# Design review: a minibinder against NusB

The starting design is a 78-residue helical minibinder that sits with its second and third helices against NusB, a transcription antitermination protein from a Chlamydiota bacterium. All structures and binding changes here are computed, and none has been measured in the lab.

Target: MSLNQSKFREIVYHFLFARPDSTDEVELLVKSLMHFHKTTKKNVLDAFSRYEKILSQVGKIDEAIQKTSKEYDAERITKAEKVAIELCAYEMLYDAEIPEKVAIAEAIRLTKKYGSKEGAGYVNAIMDTLYHQREAVS

Starting design: EEEEEEEEIEEIEIEVEEFEDLGDEGAPLIEFLKFFIKLWKQAPGISPKKRRFLLRIVKDLASILREFGKEEKRKKRQ

Here is the predicted structure of the unmutated complex.
Amino acid sequence: MSLNQSKFREIVYHFLFARPDSTDEVELLVKSLMHFHKTTKKNVLDAFSRYEKILSQVGKIDEAIQKTSKEYDAERITKAEKVAIELCAYEMLYDAEIPEKVAIAEAIRLTKKYGSKEGAGYVNAIMDTLYHQREAVS
Amino acid sequence: EEEEEEEEIEEIEIEVEEFEDLGDEGAPLIEFLKFFIKLWKQAPGISPKKRRFLLRIVKDLASILREFGKEEKRKKRQ
């Protein structure tokens, strides 16, 4: 039985946060996340595949985040906030099956869960701007 | 080297206990942090690269927890 989308997204979030850069690190993290989320290897590997797709676009997403951040005169984005935006911006911009309101709401939820409450407002503003400027990101 | 890493983990564990005294806010972050600390402690015999990878994750999460904890302490004093 497949995971619901919120649980799946949290596993993807953890891969983006950790950013494993070798086969050994990936194998360790896969086993660890199976245990932490009490789920199957297939589910975690599916999330890893999603993570790899996000990484293929992350350069463009990060450029858009940086441009938008300068417009809001924000000096620092935390790692927790950036990872939430990277994941959910990918979904909003490149996954036709995910409505933009869902992607924005999930970015806020992940930021509140793994980051700070103050960061959620900032994440909301960034995601909204990315949506309104979405043709420029592609 | 390994002794310095153990001291860093112990300092982080003390900070986690102090933050838990502030209430239930941050519980998912604390759960995730504790999970990786446990993995790091269970890793003697794993390559130094894997131990450093786990330590990097722990340190990043602790940094986020410190910012969360500062915000919550300020709110409680007001």
């Amino acid at each position: 039985m497949s995971l619901n989308q919120s649980k799946f997204r949290e596993i993807v979030y953890h891969f983006l946060f950790a950013r494993p850069d070798s086969t050994d690190e990936v194998e360790l993290l896969v086993k660890s996340l199976m245990h932490f989320h009490k789920t199957t290897k297939k589910n975690v590997l599916d999330a890893f595949s999603r993570y790899e797709k996000i990484l293929s676009q992350v350069g463009k997403i990060d450029e858009a985040i940086q441009k938008t951040s300068k417009e809001y005169d924000a000096e620092r984005i935390t790692k927790a906030e950036k990872v939430a935006i990277e994941l959910c911006a990918y979904e909003m911009l490149y996954d036709a099956e995910i409505p933009e309101k869902v992607a924005i709401a999930e970015a806020i939820r992940l930021t509140k869960k793994y980051g700070s409450k103050e960061g959620a407002g900032y994440v909301n503003a960034i995601m909204d701007t990315l949506y309104h400027q979405r043709e420029a990101v592609s | 080297e390994e002794e310095e890493e153990e001291e860093e983990i112990e300092e982080i564990e003390i900070e986690v206990e102090e933050f838990e005294d502030l209430g239930d806010e941050g519980a998912p972050l604390i759960e995730f942090l504790k999970f990786f600390i446990k993995l790091w402690k269970q890793a003697p015999g794993i390559s130094p690269k894997k131990r450093r990878f786990l330590l990097r994750i722990v340190k990043d999460l602790a940094s986020i927890l410190r910012e969360f904890g500062k915000e919550e302490k300020r709110k409680k004093r007001q």

Binder helix 2 meets target H14, L29, S32, F36 and K113, largely through three phenylalanines. Helix 3 runs from target D24 and L28, across A18 and F17, to K79 and E118. Each round mutates the working design, the best version so far.

## Round 1: I64V

Binder I64, on helix 3, rests against target F17 and A80. I64V gives a predicted gain in affinity and enters the working design. Valine keeps both contacts, and binder F53 now also reaches target L29. Losing one methyl group may let the helix settle closer.

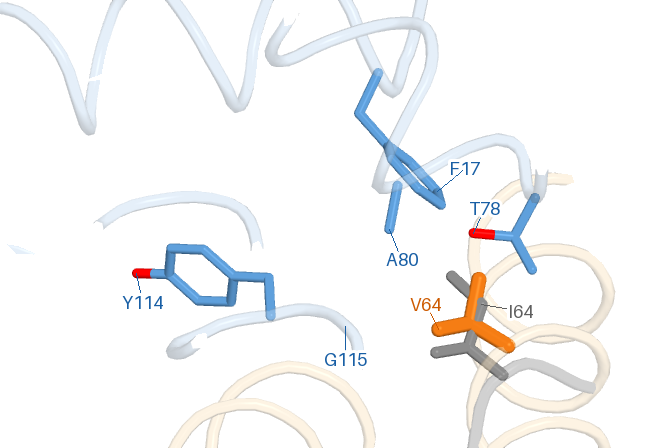
I64V near target F17, T78 and A80, with the old side chain gray, the new one orange and target residues blue. Dashes in these pictures mark polar contacts in a single prediction; the discussion ignores those that don't recur across predictions.

## Round 2: L39F

Binder L39, on helix 2, only grazes target S32. With L39F, the modelled association deteriorates sharply, and the mutation is dropped. The binder can no longer be placed reliably, perhaps because the ring crowds the interface or the binder's own core.

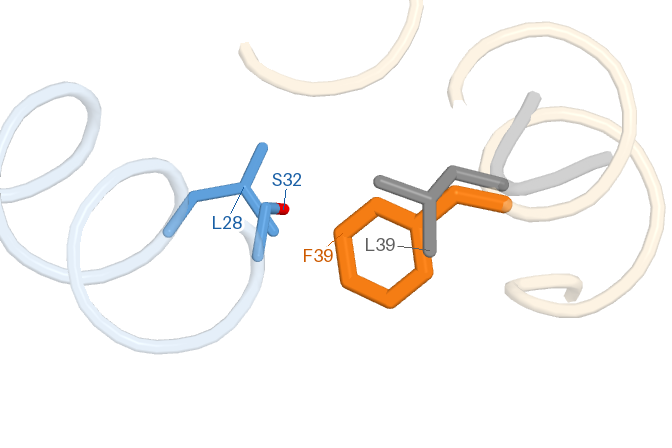
L39F beside target L28 and S32.

## Round 3: F36S

Binder F36, on helix 2, lies against target L29. Following F36S, the complex shows severely impaired predicted binding, so phenylalanine stays. Serine makes no lasting contact, and binder E71 loses its packing against target E118. A small polar group probably cannot replace the ring's hydrophobic surface.

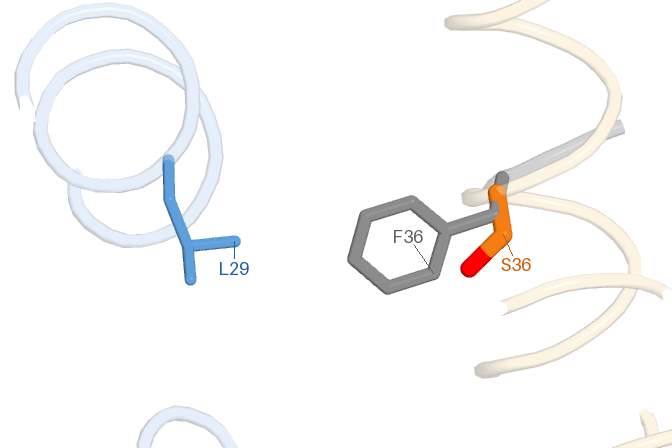
F36S beside target L29.

## Round 4: F35M/V64Y

Binder F35, on helix 2, covers target S32, H35 and F36, while V64 meets target F17 and A80. F35M/V64Y greatly impairs predicted binding and is discarded. No dependable binding arrangement emerges. Tyrosine may be too bulky, or methionine a poor substitute for a flat ring; the pair cannot tell us which.

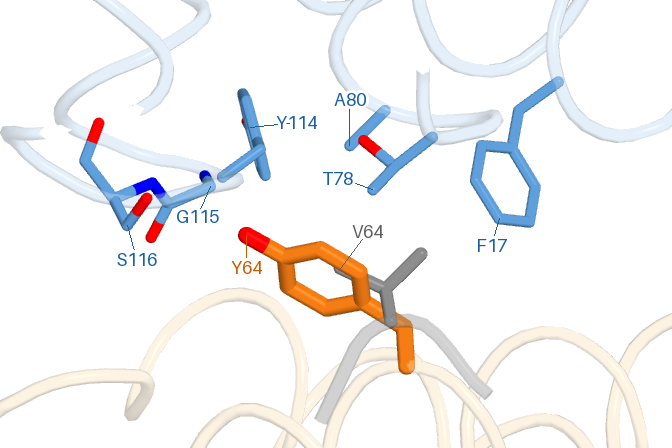
V64Y among target F17, T78, A80 and Y114.

## Round 5: F32L/K49R

Binder F32, on helix 2, contacts target H14 and F36, whereas K49, on helix 3, has no regular partner. With F32L/K49R, the binder is expected to bind more tightly, and both mutations are carried forward. Leucine keeps the old contacts and adds target Y114, while arginine brushes target S22 and E25. A branched side chain may fit better among these rings, though either mutation could be responsible.

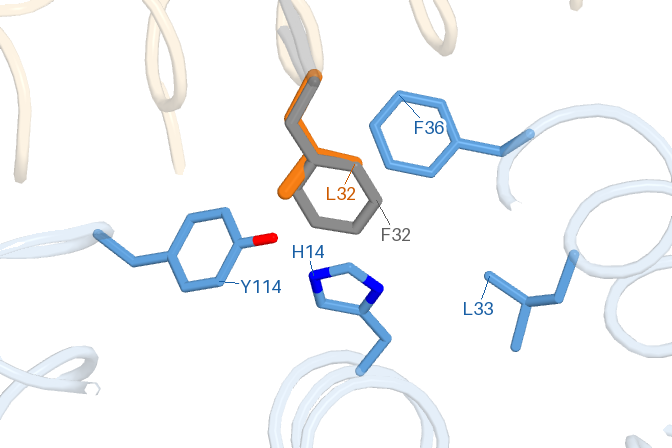
F32L among target H14, L33, F36 and Y114.

## Round 6: E31D/F36V/R56A/V64A

On helix 2, binder E31 touches target F36, and binder F36 touches target L29. On helix 3, R56 hydrogen-bonds to the backbone of target A18 and R19, and V64 meets target F17 and A80. The four mutations bring a large predicted affinity loss and are set aside. The model finds no convincing placement. Every replacement is smaller, so lost contact surface is a plausible shared cause.

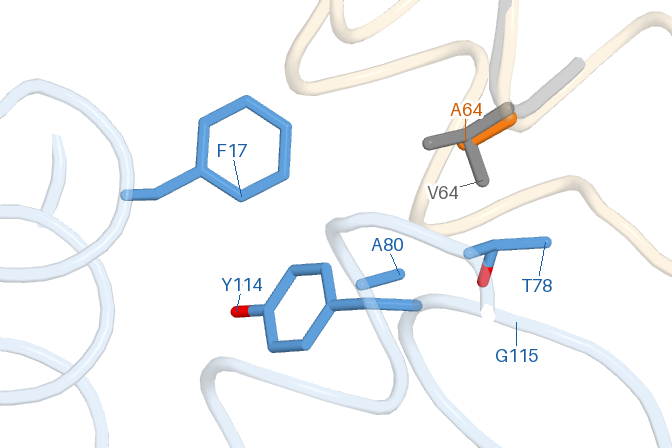
V64A near target F17, T78 and A80.

## Round 7: K50R/K75S

On helix 3, binder K50 lies along target D24 and L28, and K75 has no consistent contact. With K50R/K75S, the modelled association seems to hold, and the working design is unchanged. Arginine keeps the packing and adds a salt bridge and a backbone hydrogen bond to target D24; serine remains unengaged. Such exposed polar bonds may gain little over bonds to water.

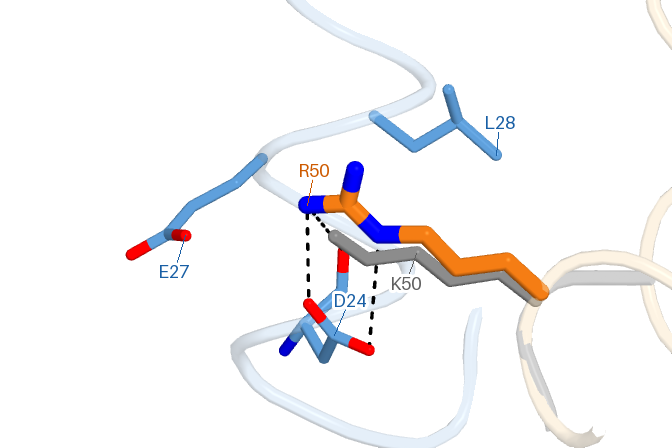
K50R beside target D24, E27 and L28.

## Round 8: K50E

Binder K50, still against target D24 and L28, now changes alone. Following K50E, predicted binding is impaired, and lysine is retained. Glutamate keeps target L28 but loses D24, and the distant salt bridge between binder E25 and target K117 disappears. Repulsion from target D24 is the likely cause.

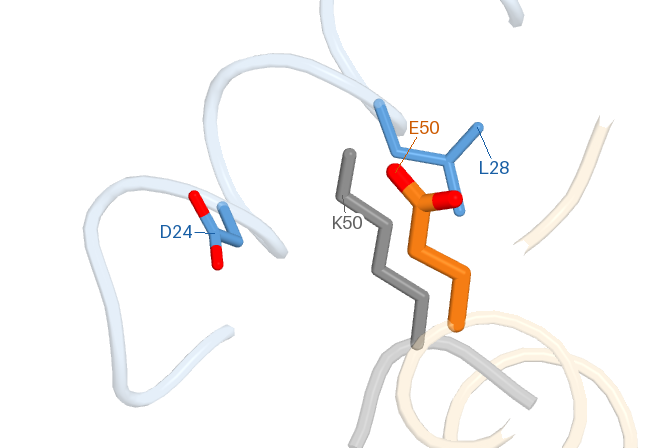
K50E beside target D24 and L28.

## Round 9: E31W/K50N

Binder E31 leans on target F36, and K50 on target D24 and L28. E31W/K50N weakens predicted binding and is not kept. Tryptophan, despite its size, only skims target F36. Asparagine keeps both of lysine's partners and hydrogen-bonds to the D24 backbone, while binder R49 gains a hydrogen bond to target S22 and a salt bridge to target E25. Poorer packing at 31 or the missing charge at 50 may outweigh these additions.

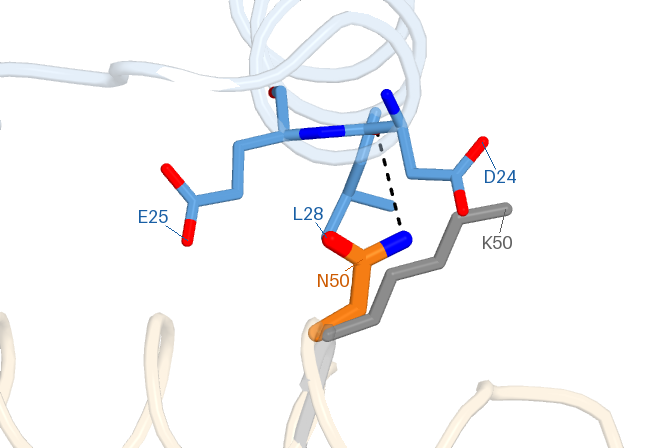
K50N beside target D24, E25 and L28.

## Round 10: E25Q/P28L/F53Y/L61P

Binder E25, in a loop, pairs with target K117, and P28, on helix 2, meets target K113 and Y114. On helix 3, F53 spans target A18, P20, E25 and L29, and L61 touches target F17. With these four mutations, the binder is expected to bind far less tightly, and none is adopted. Its position becomes uncertain. A helix-breaking proline at 61 is an obvious suspect, but its effect is not isolated.

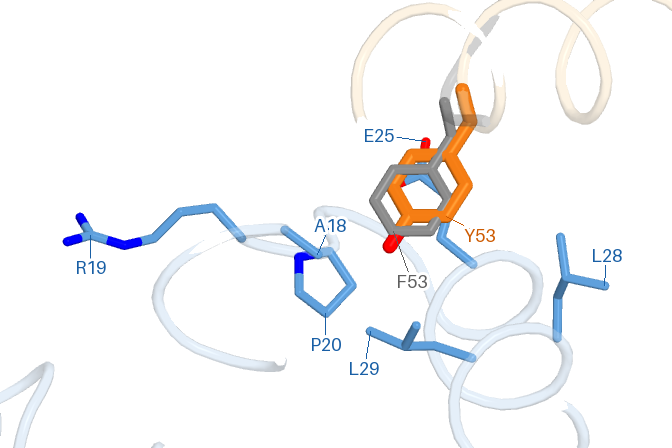
F53Y among target A18, P20, E25, L28 and L29.

## Round 11: E67Q

Binder E67, on helix 3, sits against target T78. E67Q leaves predicted affinity about level, and the working design stands. Glutamine makes the same contact, suggesting that the charge matters little here.

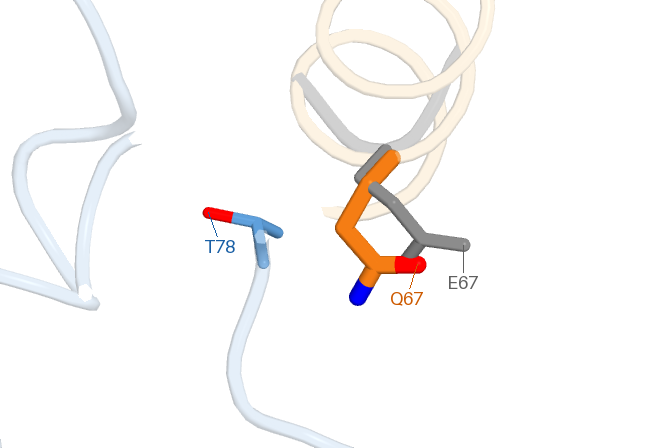
E67Q beside target T78.

## Round 12: D60E

Binder D60, on helix 3, touches target F17 and K79 and forms a salt bridge with the latter. With D60E, the modelled association deteriorates, so aspartate stays. Glutamate keeps the same contacts, which therefore do not explain the loss. The longer side chain may be harder to accommodate.

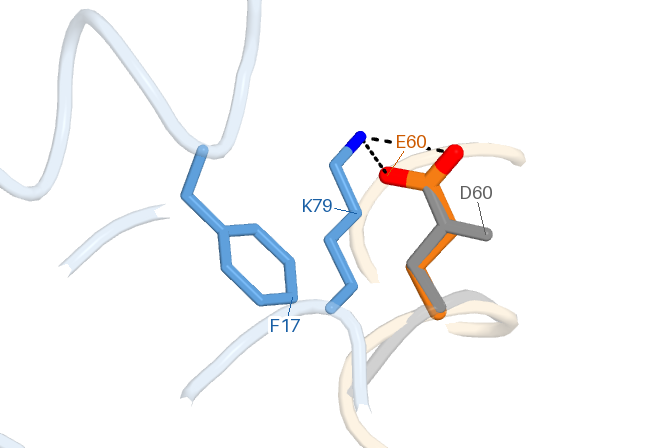
D60E beside target F17 and K79.

## Round 13: R56H/E71D

Binder R56 bonds to the backbone of target A18 and R19, near the like charge of K79. Binder E71, farther along helix 3, hydrogen-bonds to target S116 and lies against E118, also a like charge. Following R56H/E71D, predicted binding falls steeply, and the pair is rejected. Histidine loses hold of the target. Aspartate keeps the S116 bond and stays near E118's charge, but loses the packing. Shorter reach at either position could be to blame.

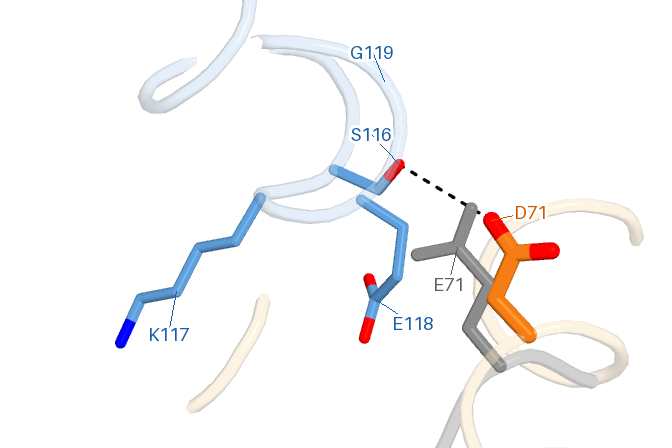
E71D near target S116, K117 and E118.

## Round 14: K75R

Binder K75, near the end of helix 3, has no persistent partner. K75R has essentially no effect on predicted binding and is not carried forward. Arginine comes near target K117, and binder R74 near target R76. Both are like-charge encounters, possibly too exposed to cost much.

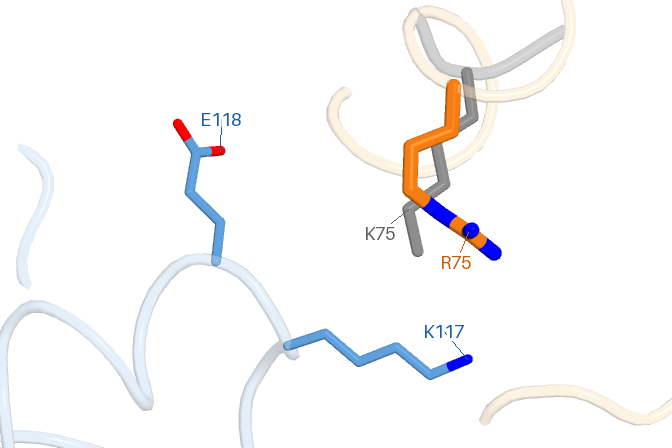
K75R near target K117 and E118.

## Round 15: F35N

Binder F35 rests on target S32 and F36. With F35N, the binder is expected to bind much less tightly, so the ring stays. Asparagine hydrogen-bonds to target S32 and still touches target F36, but binder F53 loses target L29. The new bond apparently cannot replace a broad nonpolar face.

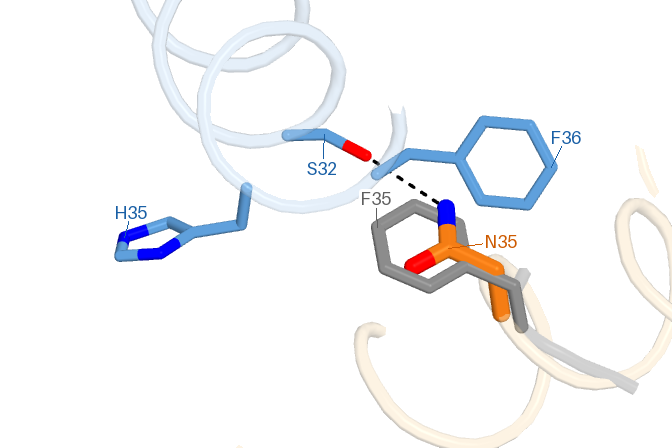
F35N beside target S32, H35 and F36.

## Round 16: I14A/L29M/E67Q/E71R

Binder I14, on helix 1, makes no regular target contact, and binder L29, on helix 2, grazes target K113 and Y114. Binder E67 touches target T78, and E71 meets target S116 and E118. The combination yields a predicted affinity gain and becomes the working design.

Methionine settles against target Y114. Arginine keeps the S116 bond and E118 packing, removes the like-charge pairing and forms a salt bridge with target E81. Glutamine still touches target T78, now joined by binder V64, and alanine remains unengaged. Binder E25 trades its salt bridge with target K117 for a backbone hydrogen bond and contact with S116. Since E67Q alone is neutral, L29M and E71R are plausible contributors, but neither is tested separately.

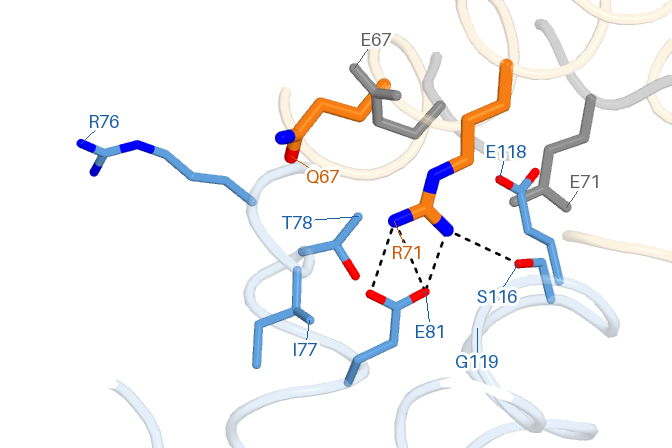
E71R and E67Q near target T78, E81, S116 and E118.

## The final design

The best design overall comes from round 16 and carries I14A/L29M/F32L/K49R/I64V/E67Q/E71R. Its predicted binding is far better than that of the starting design, and its interface is modelled with confidence.

Final design: EEEEEEEEIEEIEAEVEEFEDLGDEGAPMIELLKFFIKLWKQAPGISPRKRRFLLRIVKDLASVLRQFGKREKRKKRQ

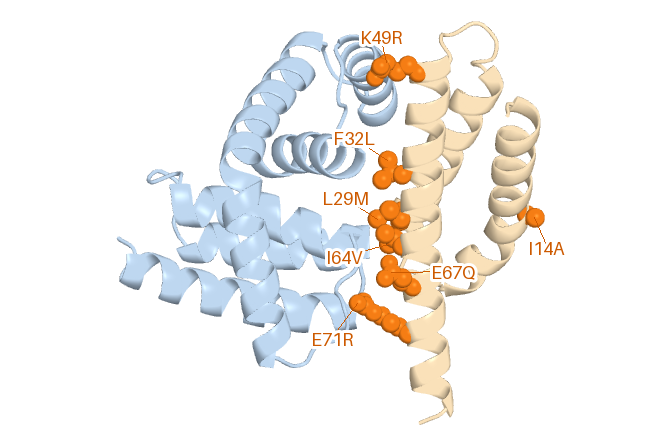
The final complex, with the target pale blue, the binder pale orange and side chains that differ from the start as orange spheres.

## What this target wants

The predictions favor a broad hydrophobic interface with closely fitted side chains. On helix 2, they favor phenylalanine at binder 35, over target S32, H35 and F36, and at binder 36, against target L29. Leucine at 32 and methionine at 29 both reach target Y114, though each arrives alongside other mutations. On helix 3, binder F53, L54, I57, L61 and V64 cover the surface around target F17, A18 and L28, with valine preferred to isoleucine at 64. Binder F68 adds contact with target T78, G115 and S116.

Around this patch, the predictions favor aspartate at binder 60 for target K79, lysine or arginine at 50 for target D24 and, more tentatively, arginine at 71 near target E81 and E118. Binder 67 accepts glutamate or glutamine, and 75 appears tolerant.

They disfavor small polar residues at binder 35 or 36, phenylalanine at 39, and glutamate at 50 or 60. Tyrosine or alanine at 64, proline at 61 and shorter residues at 56 or 71 also warrant caution, although these appear only in combinations. In these models, added hydrogen bonds and salt bridges do not reliably improve binding, so preserving the hydrophobic fit comes first.